# Reading a Binding Site: A Minibinder Against Type-4 Uracil-DNA Glycosylase

A single tyrosine gives this site its character. It sits in a loop of the target, offering an aromatic ring and a hydroxyl group, and an asparagine follows it directly in the chain. Nearby lie apolar helix residues, a phenylalanine and several charged side chains, so a binder here must satisfy quite different neighbors at once.

The target is a type-4 uracil-DNA glycosylase from Bacteria candidate phyla, a member of an enzyme family that removes uracil from DNA. The binder is a minibinder of 94 residues. Every structure and every outcome described here is computed; none is a laboratory measurement.

Target sequence: MGDGNPDADILFIGEAPGKKEDEQGKPFVGAAGKFLNEMLALIDLKREDIYITNIVKYRPPNNRDPEPDEKEAFLPYLAEQIAVIKPKLIVLLGRHSMESLIPGLKISQVHGEPKRYNGQVYLPLFHPAAALYNGGMRQTLIDDFMRIPTILEKIK

Starting binder sequence: QKEYTAAELLKILAEKAEDGLAFDSPPSPYSFFKGPNLDSFKAFKKDHPDLSEKDAKRAFKDFVVNVVLANYSGFTRNEAEQIMKLFAKEHGIN

Structure prediction before any mutation:
Amino acid sequence: MGDGNPDADILFIGEAPGKKEDEQGKPFVGAAGKFLNEMLALIDLKREDIYITNIVKYRPPNNRDPEPDEKEAFLPYLAEQIAVIKPKLIVLLGRHSMESLIPGLKISQVHGEPKRYNGQVYLPLFHPAAALYNGGMRQTLIDDFMRIPTILEKIK
Amino acid sequence: QKEYTAAELLKILAEKAEDGLAFDSPPSPYSFFKGPNLDSFKAFKKDHPDLSEKDAKRAFKDFVVNVVLANYSGFTRNEAEQIMKLFAKEHGIN
């Protein structure tokens, strides 16, 4: 399940829903989602201009990290969404979405740097929840996010 | 579930911080554990006005652990929880 424009140039992929997201059946509607909306506005975008989803479509019990078999079970569905949307850029929000789509990377080392893998351009970012009560992480995420328009211009 | 000493937890944190860098600097995972300063907890509690002080402390600690696990590889939940407990005690939010 995802939300937004099915013809969007940018697809955002998070890990799993939080409590509010699970209750509403929509990704990124809690506090982290509000921050995501603020960053989109900084680059003159709204939720209806992009597509957004999670690797795992349902909230894990006790808000734990999703297990490898849970993520693996959803990957075929995610691959179908990507094939239909055909985005120019896939933004990976947090390590779980990054690890599911690109092997061998660490967020702390590659955040904000576009990566081409198997013909698709990806942008790993820290998860927006990281910015909620940490001003340095907030600035890091904003700085990385502001690169998106330039990255899009360079994609052939 | 293994219980670590404070020295073991600091060694684990130092080993995991090397994935990104020394400590720097943002965005080191250290900044989440050391940085649950009183202001961050107060901001969290302000966003959750229906929680008691005790419940807000627990929820904030869980939030920090979840954010670390969502962004940094190499930590187990048990490790992150015990590291957070160590720093929460230091900052009076245990």
């Amino acid at each position: 399940m995802g939300d937004g424009n099915p013809d969007a140039d940018i697809l955002f992929i998070g890990e799993a829903p939080g409590k509010k997201e699970d209750e509403q059946g929509k990704p990124f509607v809690g506090a982290a989602g509000k921050f995501l909306n603020e960053m989109l506005a900084l680059i003159d975008l709204k939720r209806e201009d992009i597509y957004i989803t999670n690797i795992v479509k349902y909230r894990p019990p006790n808000n734990r990290d999703p297990e490898p078999d849970e993520k693996e079970a959803f990957l075929p569905y995610l691959a179908e969404q990507i094939a239909v949307i055909k985005p120019k850029l896939i933004v990976l929000l947090g390590r779980h979405s990054m690890e599911s789509l690109i092997p061998g990377l660490k967020i702390s080392q590659v955040h904000g740097e576009p990566k081409r893998y198997n013909g698709q351009v990806y942008l790993p970012l820290f998860h927006p929840a990281a910015a909620l009560y940490n001003g340095g992480m907030r600035q890091t995420l904003i700085d990385d996010f502001m690169r998106i328009p330039t990255i899009l211009e360079k994609i052939k | 579930q293994k219980e670590y000493t404070a020295a073991e937890l600091l060694k684990i944190l130092a080993e995991k911080a090397e994935d990104g860098l020394a400590f720097d600097s943002p965005p080191s995972p250290y900044s989440f554990f050391k940085g649950p300063n009183l202001d961050s907890f107060k901001a969290f509690k302000k966003d959750h006005p229906d929680l008691s002080e005790k419940d807000a402390k627990r929820a904030f600690k869980d939030f920090v652990v979840n954010v670390v696990l969502a962004n940094y590889s190499g930590f187990t939940r048990n490790e992150a929880e015990q590291i957070m407990k160590l720093f929460a005690k230091e900052h009076g939010i245990n």

The tyrosine is Tyr133 of the target. In the starting model, the binder's Ala43, Phe44 and Phe63 lie against it, Asp47 hydrogen-bonds to it, and Ser40 hydrogen-bonds to its backbone. Binder Phe32 covers the target's Ala130, Asn134 and Met137, while binder Asn71 and Tyr72 reach Phe126. Each step below changes the working design, which is replaced only when a variant is predicted to be better.

## Step 1: S73F

If we swap in the S73F variant, does the binder hold onto the target any differently? Yes, it is predicted to lose hold, and by a wide margin, so the working design stays as it is.

Ser73 lies in a binder loop, where it makes only marginal contact with the target's Arg95, Glu99 and Lys106. With phenylalanine there, the model no longer places the binder reliably, so no new contacts can be read. A likely reason is that a large apolar ring is poorly suited to a patch of charged side chains.

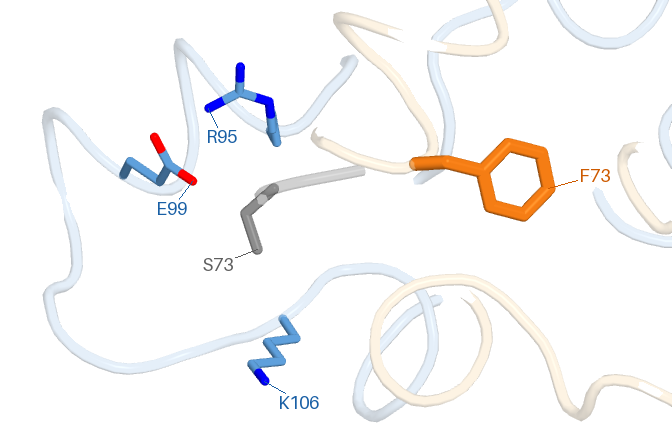
Close-up of S73F, with the old side chain in gray, the new one in orange, and target residues Arg95, Glu99 and Lys106 in blue. Only one of the repeated predictions is pictured each time, with dashes for its possible hydrogen bonds; the discussion ignores those that don't recur across predictions.

## Step 2: S31M/D47V

Statement: S31M/D47V would impair recognition of the target. True? True: the prediction is a large loss of recognition, and neither change is kept.

Both residues sit on binder helices and both begin with a polar role. Ser31 hydrogen-bonds to the target's Asn134, and Asp47 hydrogen-bonds to its Tyr133. The variant has no dependable modelled position on the target. Methionine and valine cannot replace those side-chain hydrogen bonds, which may account for the loss, but the two changes come together and the result cannot be divided between them.

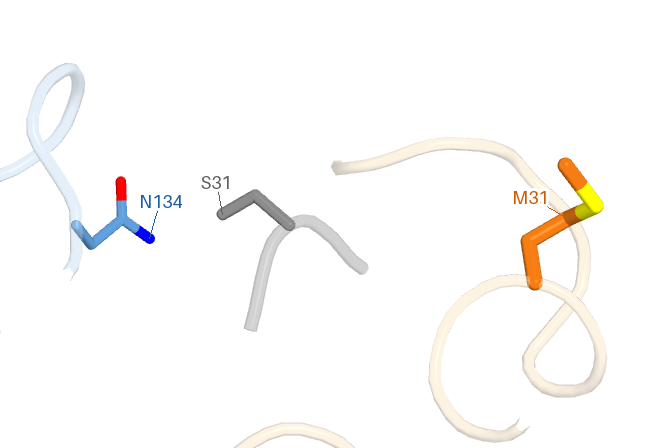
Close-up of S31M, with the target's Asn134.

## Step 3: P27S

If you tried P27S in the binder, what outcome for binding would you anticipate? An improvement, according to the prediction, and the variant becomes the working design.

Pro27 is a loop residue resting against the target's Phe126 and Met137. Ser27 keeps the contact with Phe126, gives up the one with Met137, and gains a hydrogen bond to His111 of the target. The gain plausibly comes from the serine hydroxyl, which offers polar chemistry that proline's side chain lacks.

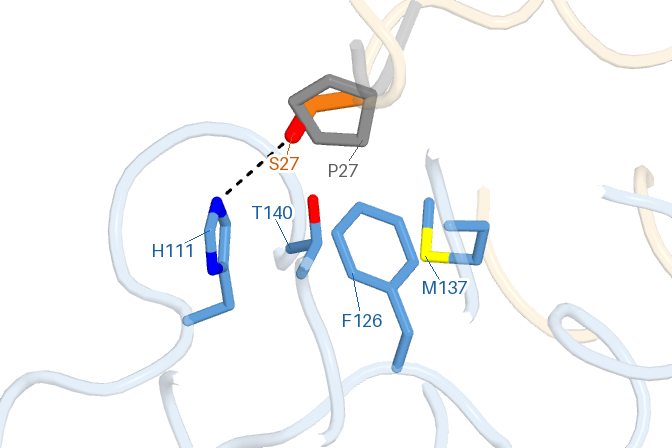
Close-up of P27S, with target residues His111, Phe126, Met137 and Thr140.

## Step 4: E18A

If we swap in the E18A variant, does the binder hold onto the target any differently? Not really; predicted binding is about the same, and the working design keeps Glu18.

Glu18 sits in a binder loop, alongside the target's Lys106. Alanine removes the negative charge and has no steady contact of its own. Elsewhere, the binder's Leu21 settles against the target's Ser108. The attraction between Glu18 and Lys106 therefore seems to add little overall, or else the new Leu21 contact makes up for it.

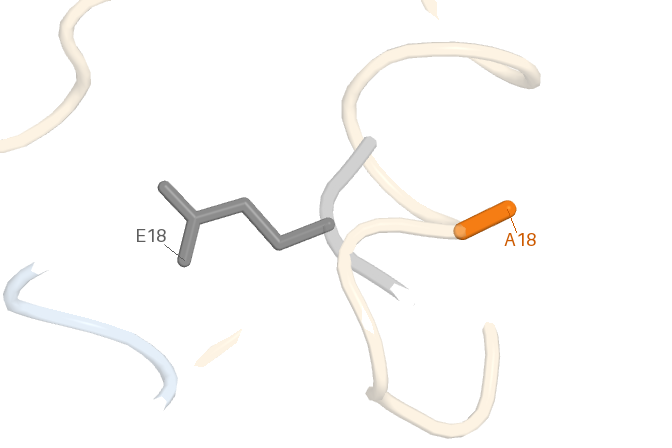
Close-up of E18A, with no target residue near enough to be drawn.

## Step 5: D19S/N71L

Statement: D19S/N71L would impair recognition of the target. True? True, and the predicted impairment is large; both changes are dropped.

Asp19, in a loop, makes only slight contact with the target's Gln109, and Ser19 does no more. Asn71, on a helix, touches Phe126 and hydrogen-bonds to the backbone of the target's His127. Leu71 has apolar contacts with Phe126 and Met137 but loses that hydrogen bond. Ser40 gains contact with Tyr133, while Leu69 leaves Asp65 and the backbone hydrogen bonds from Ala70 and Tyr72 to Arg95 disappear. Leucine's inability to hydrogen-bond through its side chain may contribute, though the paired test does not isolate it.

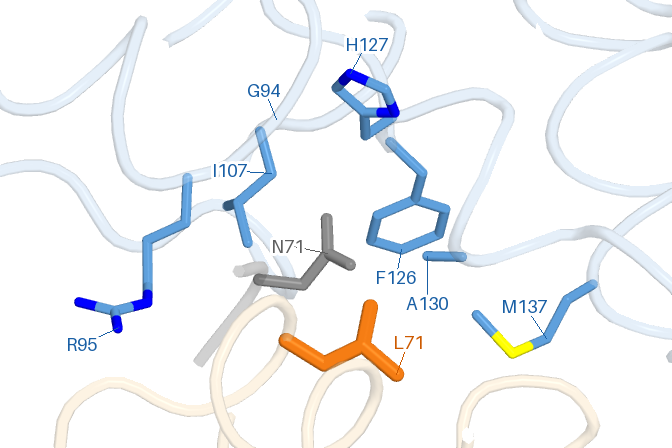
Close-up of N71L, with target residues Gly94, Arg95, Ile107, Phe126, His127, Ala130 and Met137.

## Step 6: N71H

If you tried N71H in the binder, what outcome for binding would you anticipate? A decline is predicted, clear but not among the severest, and Asn71 remains.

This is the same helix position, now tested alone. His71 retains the hydrogen bond to the backbone of His127 and touches the target's Ile107, Phe126 and His127. The surroundings shift, however. Phe32 trades its contact with Asn134 for one with Phe126, Leu69 leaves Asp65, and Tyr72 loses its backbone hydrogen bond to Arg95. New backbone hydrogen bonds link Asp19 to Gln109 and Ser31 to Asn134. Perhaps the larger ring fits only at its neighbors' expense; keeping the local hydrogen bond is not enough.

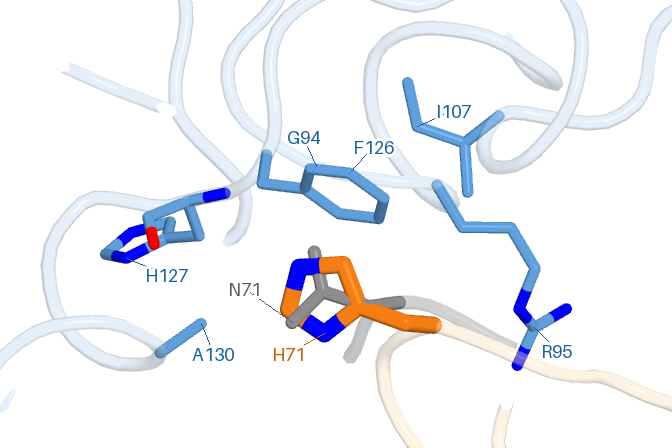
Close-up of N71H, with target residues Gly94, Arg95, Ile107, Phe126, His127 and Ala130.

## Step 7: S40W

If we swap in the S40W variant, does the binder hold onto the target any differently? Yes, it is expected to lose much of its hold, and the change is not adopted.

Ser40 belongs to the binder helix that faces Tyr133, and in the working design its contact with that residue is slight. With tryptophan, the modelled placement of the binder becomes unreliable, so its contacts tell us nothing firm. The likeliest explanation is size: a small side chain fits at this position, and a very bulky one may not.

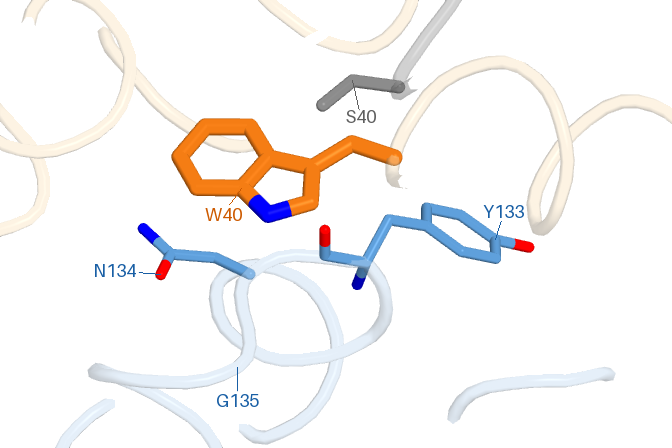
Close-up of S40W, with target residues Tyr133, Asn134 and Gly135.

## Step 8: F32D

Statement: F32D would impair recognition of the target. True? True; a large loss is predicted, and Phe32 stays.

Phe32 is a helix residue whose ring lies against the target's Ala130, Asn134 and Met137. Once aspartate takes its place, no trustworthy placement of the binder emerges. Aspartate is smaller and negatively charged, so it probably cannot replace the apolar contact that phenylalanine makes with Ala130 and Met137.

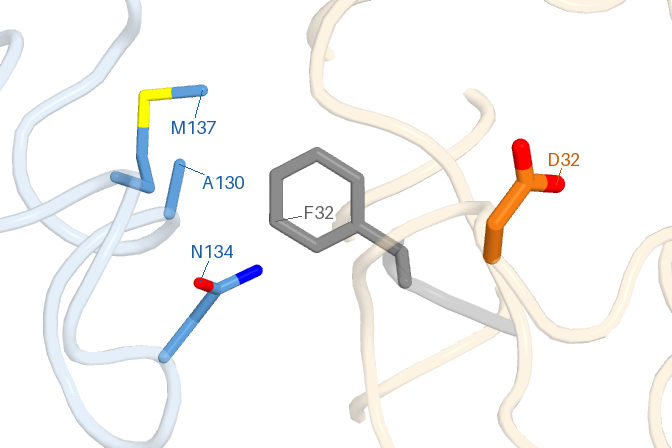
Close-up of F32D, with target residues Ala130, Asn134 and Met137.

## Step 9: F60Y

If you tried F60Y in the binder, what outcome for binding would you anticipate? Essentially no change is predicted, and the working design is left alone.

Phe60 is on a helix at the margin of the interface, with only a faint contact to Tyr133. Tyr60 has no steady contact with the target, while Leu21 gains one with Ser108. The added hydroxyl finds no partner on the target, and so little contact was at stake that a level result is unsurprising.

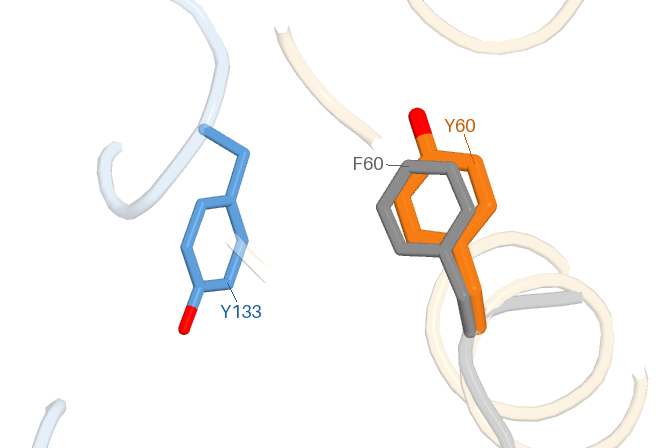
Close-up of F60Y, with the target's Tyr133.

## Step 10: A70S

If we swap in the A70S variant, does the binder hold onto the target any differently? Not really; the prediction is level, and Ala70 is retained.

Ala70 is a helix residue whose backbone hydrogen-bonds with the backbone of the target's Arg95. Ser70 preserves that link and adds a hydrogen bond to the target's Glu15. Asp19 also gains a backbone hydrogen bond to Gln109. On contacts alone one might expect a gain, and they do not explain why none appears.

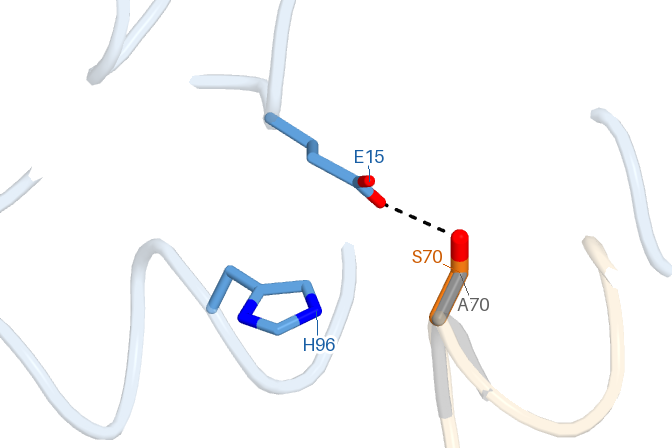
Close-up of A70S, with target residues Glu15 and His96.

## Step 11: F63S

Statement: F63S would impair recognition of the target. True? True, with a large predicted loss, so the change goes no further.

Phe63 projects from a helix onto the target's Ala129, Leu132 and Tyr133. Ser63 reaches none of them steadily. Pro26 also loses contact with Gly136, and Leu69 with Asp65. Ser40 gains contact with Tyr133 and Asp19 a backbone hydrogen bond to Gln109, but these do not rescue the variant. Serine is probably too small and too polar to replace the broad apolar surface of phenylalanine.

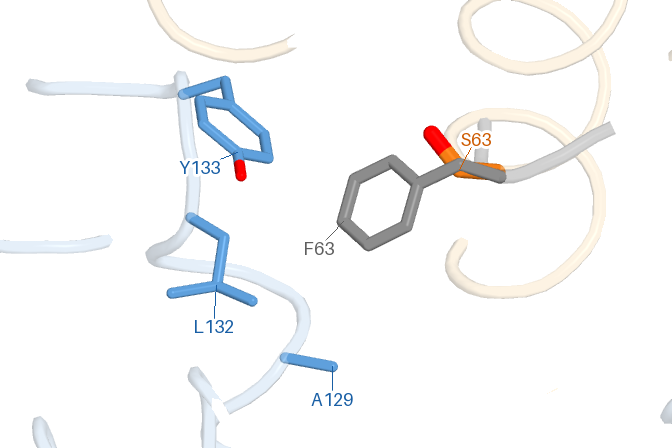
Close-up of F63S, with target residues Ala129, Leu132 and Tyr133.

## Step 12: E18A/Y72W

If you tried E18A/Y72W in the binder, what outcome for binding would you anticipate? An improvement is predicted, and both changes enter the working design.

Both positions are in loops. Glu18 lies beside Lys106, whereas Ala18 only grazes Ser108 and Gln109. Tyr72 touches Phe126 and makes a backbone hydrogen bond to Arg95; Trp72 gives up that bond but lies against both Phe126 and Met137. Leu21 meets Ser108, and backbone hydrogen bonds form from Asp19 to Gln109 and from Phe32 to Asn134, while Pro26 and Leu69 lose contacts. Since E18A alone is level, tryptophan's larger aromatic surface is the likelier source of the gain, although Y72W is not tested alone.

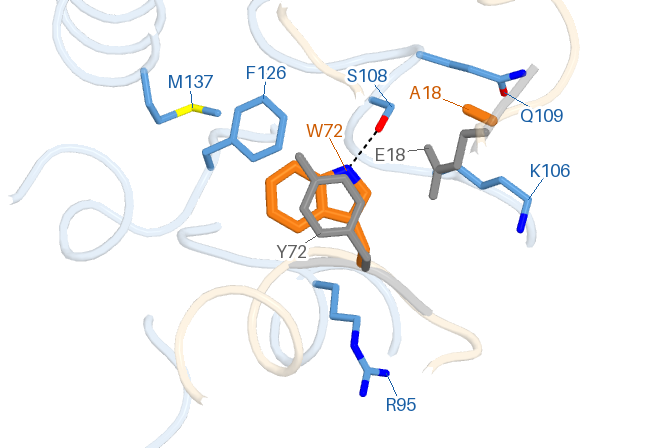
Close-up of E18A/Y72W, with target residues Arg95, Lys106, Ser108, Gln109, Phe126 and Met137.

## Step 13: P36M

If we swap in the P36M variant, does the binder hold onto the target any differently? Yes, it is predicted to hold on better, and Met36 joins the working design.

Pro36 is a loop residue that only skims the target's Tyr133 and Asn134. Met36 makes fuller contact with both, although Phe60 loses its contact with Tyr133. Methionine's longer, flexible, apolar side chain plausibly covers more of this surface than proline can.

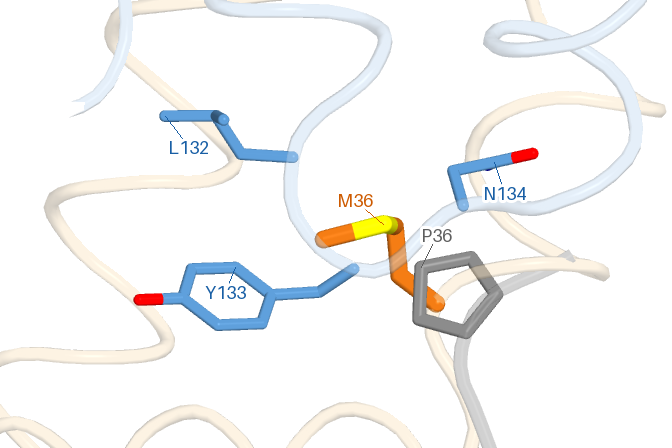
Close-up of P36M, with target residues Leu132, Tyr133 and Asn134.

## Step 14: F32Y

Statement: F32Y would impair recognition of the target. True? Not true; predicted recognition stays steady, and the working design keeps phenylalanine.

Tyr32 still lies against Ala130, Asn134 and Met137, but the residue's backbone hydrogen bond to Asn134 is lost. Asp19 gains contact with Lys106, Ala18 leaves Gln109, and Ser27 hydrogen-bonds to His111 instead of the backbone of Ser108. Unlike aspartate, tyrosine keeps an aromatic ring here, which probably explains why it is tolerated.

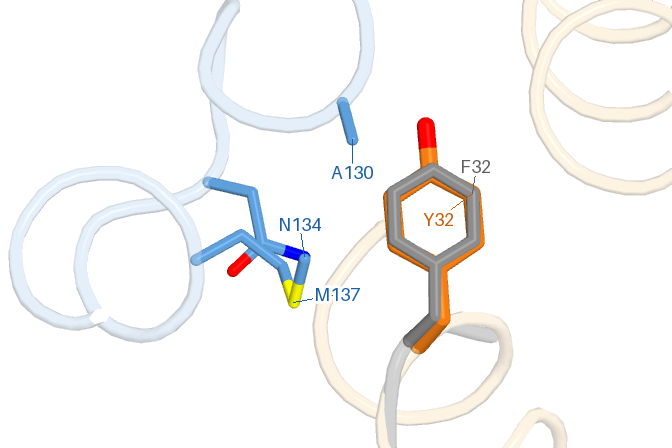
Close-up of F32Y, with target residues Ala130, Asn134 and Met137.

## Step 15: A14K/D19P

If you tried A14K/D19P in the binder, what outcome for binding would you anticipate? Essentially no change is predicted, and neither change is taken up.

Position 14, on a helix, has no steady target contact as alanine or as lysine. Asp19, in a loop, makes a backbone hydrogen bond to Gln109, and Pro19 makes one too. With the recorded contacts at both positions unchanged, a level result is reasonable.

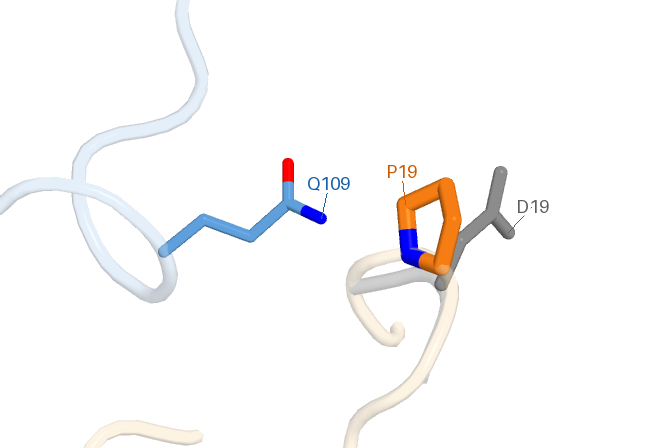
Close-up of D19P, with the target's Gln109.

## The best design and what the site wants

The best design carries P27S, E18A, Y72W and P36M, and is predicted to be far better than the start.

Best binder sequence: QKEYTAAELLKILAEKAADGLAFDSPSSPYSFFKGMNLDSFKAFKKDHPDLSEKDAKRAFKDFVVNVVLANWSGFTRNEAEQIMKLFAKEHGIN

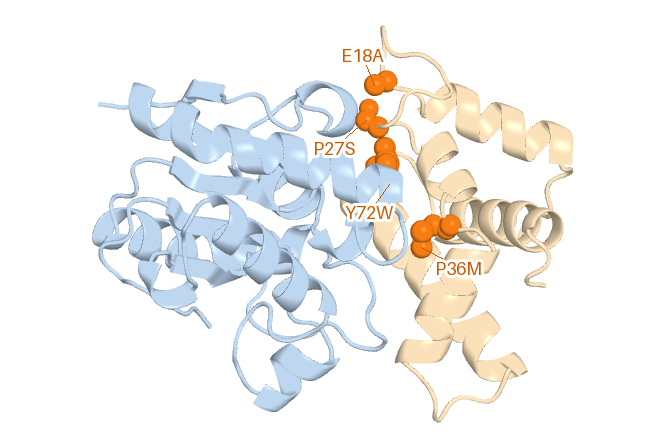
The whole complex, with the target in pale blue, the binder in pale orange, and the side chains that differ from the start shown as orange spheres.

For this target, the predictions favor an aromatic, largely apolar core with polar contacts placed around it. Binder position 63 wants phenylalanine rather than serine against Ala129, Leu132 and Tyr133. Position 32 wants an aromatic ring: phenylalanine and tyrosine score alike in the predictions, while aspartate fares far worse. Methionine at 36 extends the cover over Tyr133 and Asn134, and tryptophan at 72 probably helps at Phe126, with the caution that it arrives together with E18A.

Polar chemistry matters at the edges. Serine at 27 can hydrogen-bond to His111 or to the backbone of Ser108. Asparagine at 71 is favored over histidine, and probably over leucine, though leucine is tried only alongside D19S. Ser31 and Asp47 are best kept as a pair, since their separate contributions are unknown.

The predictions advise against bulky aromatics at 40 and 73, and against a charge at 32. Positions 14, 18, 19, 60 and 70 look more forgiving, at least toward the level changes tried there. The broader lesson is to match each side chain to its own neighbors: a new contact helps only if the rest of the interface stays in place.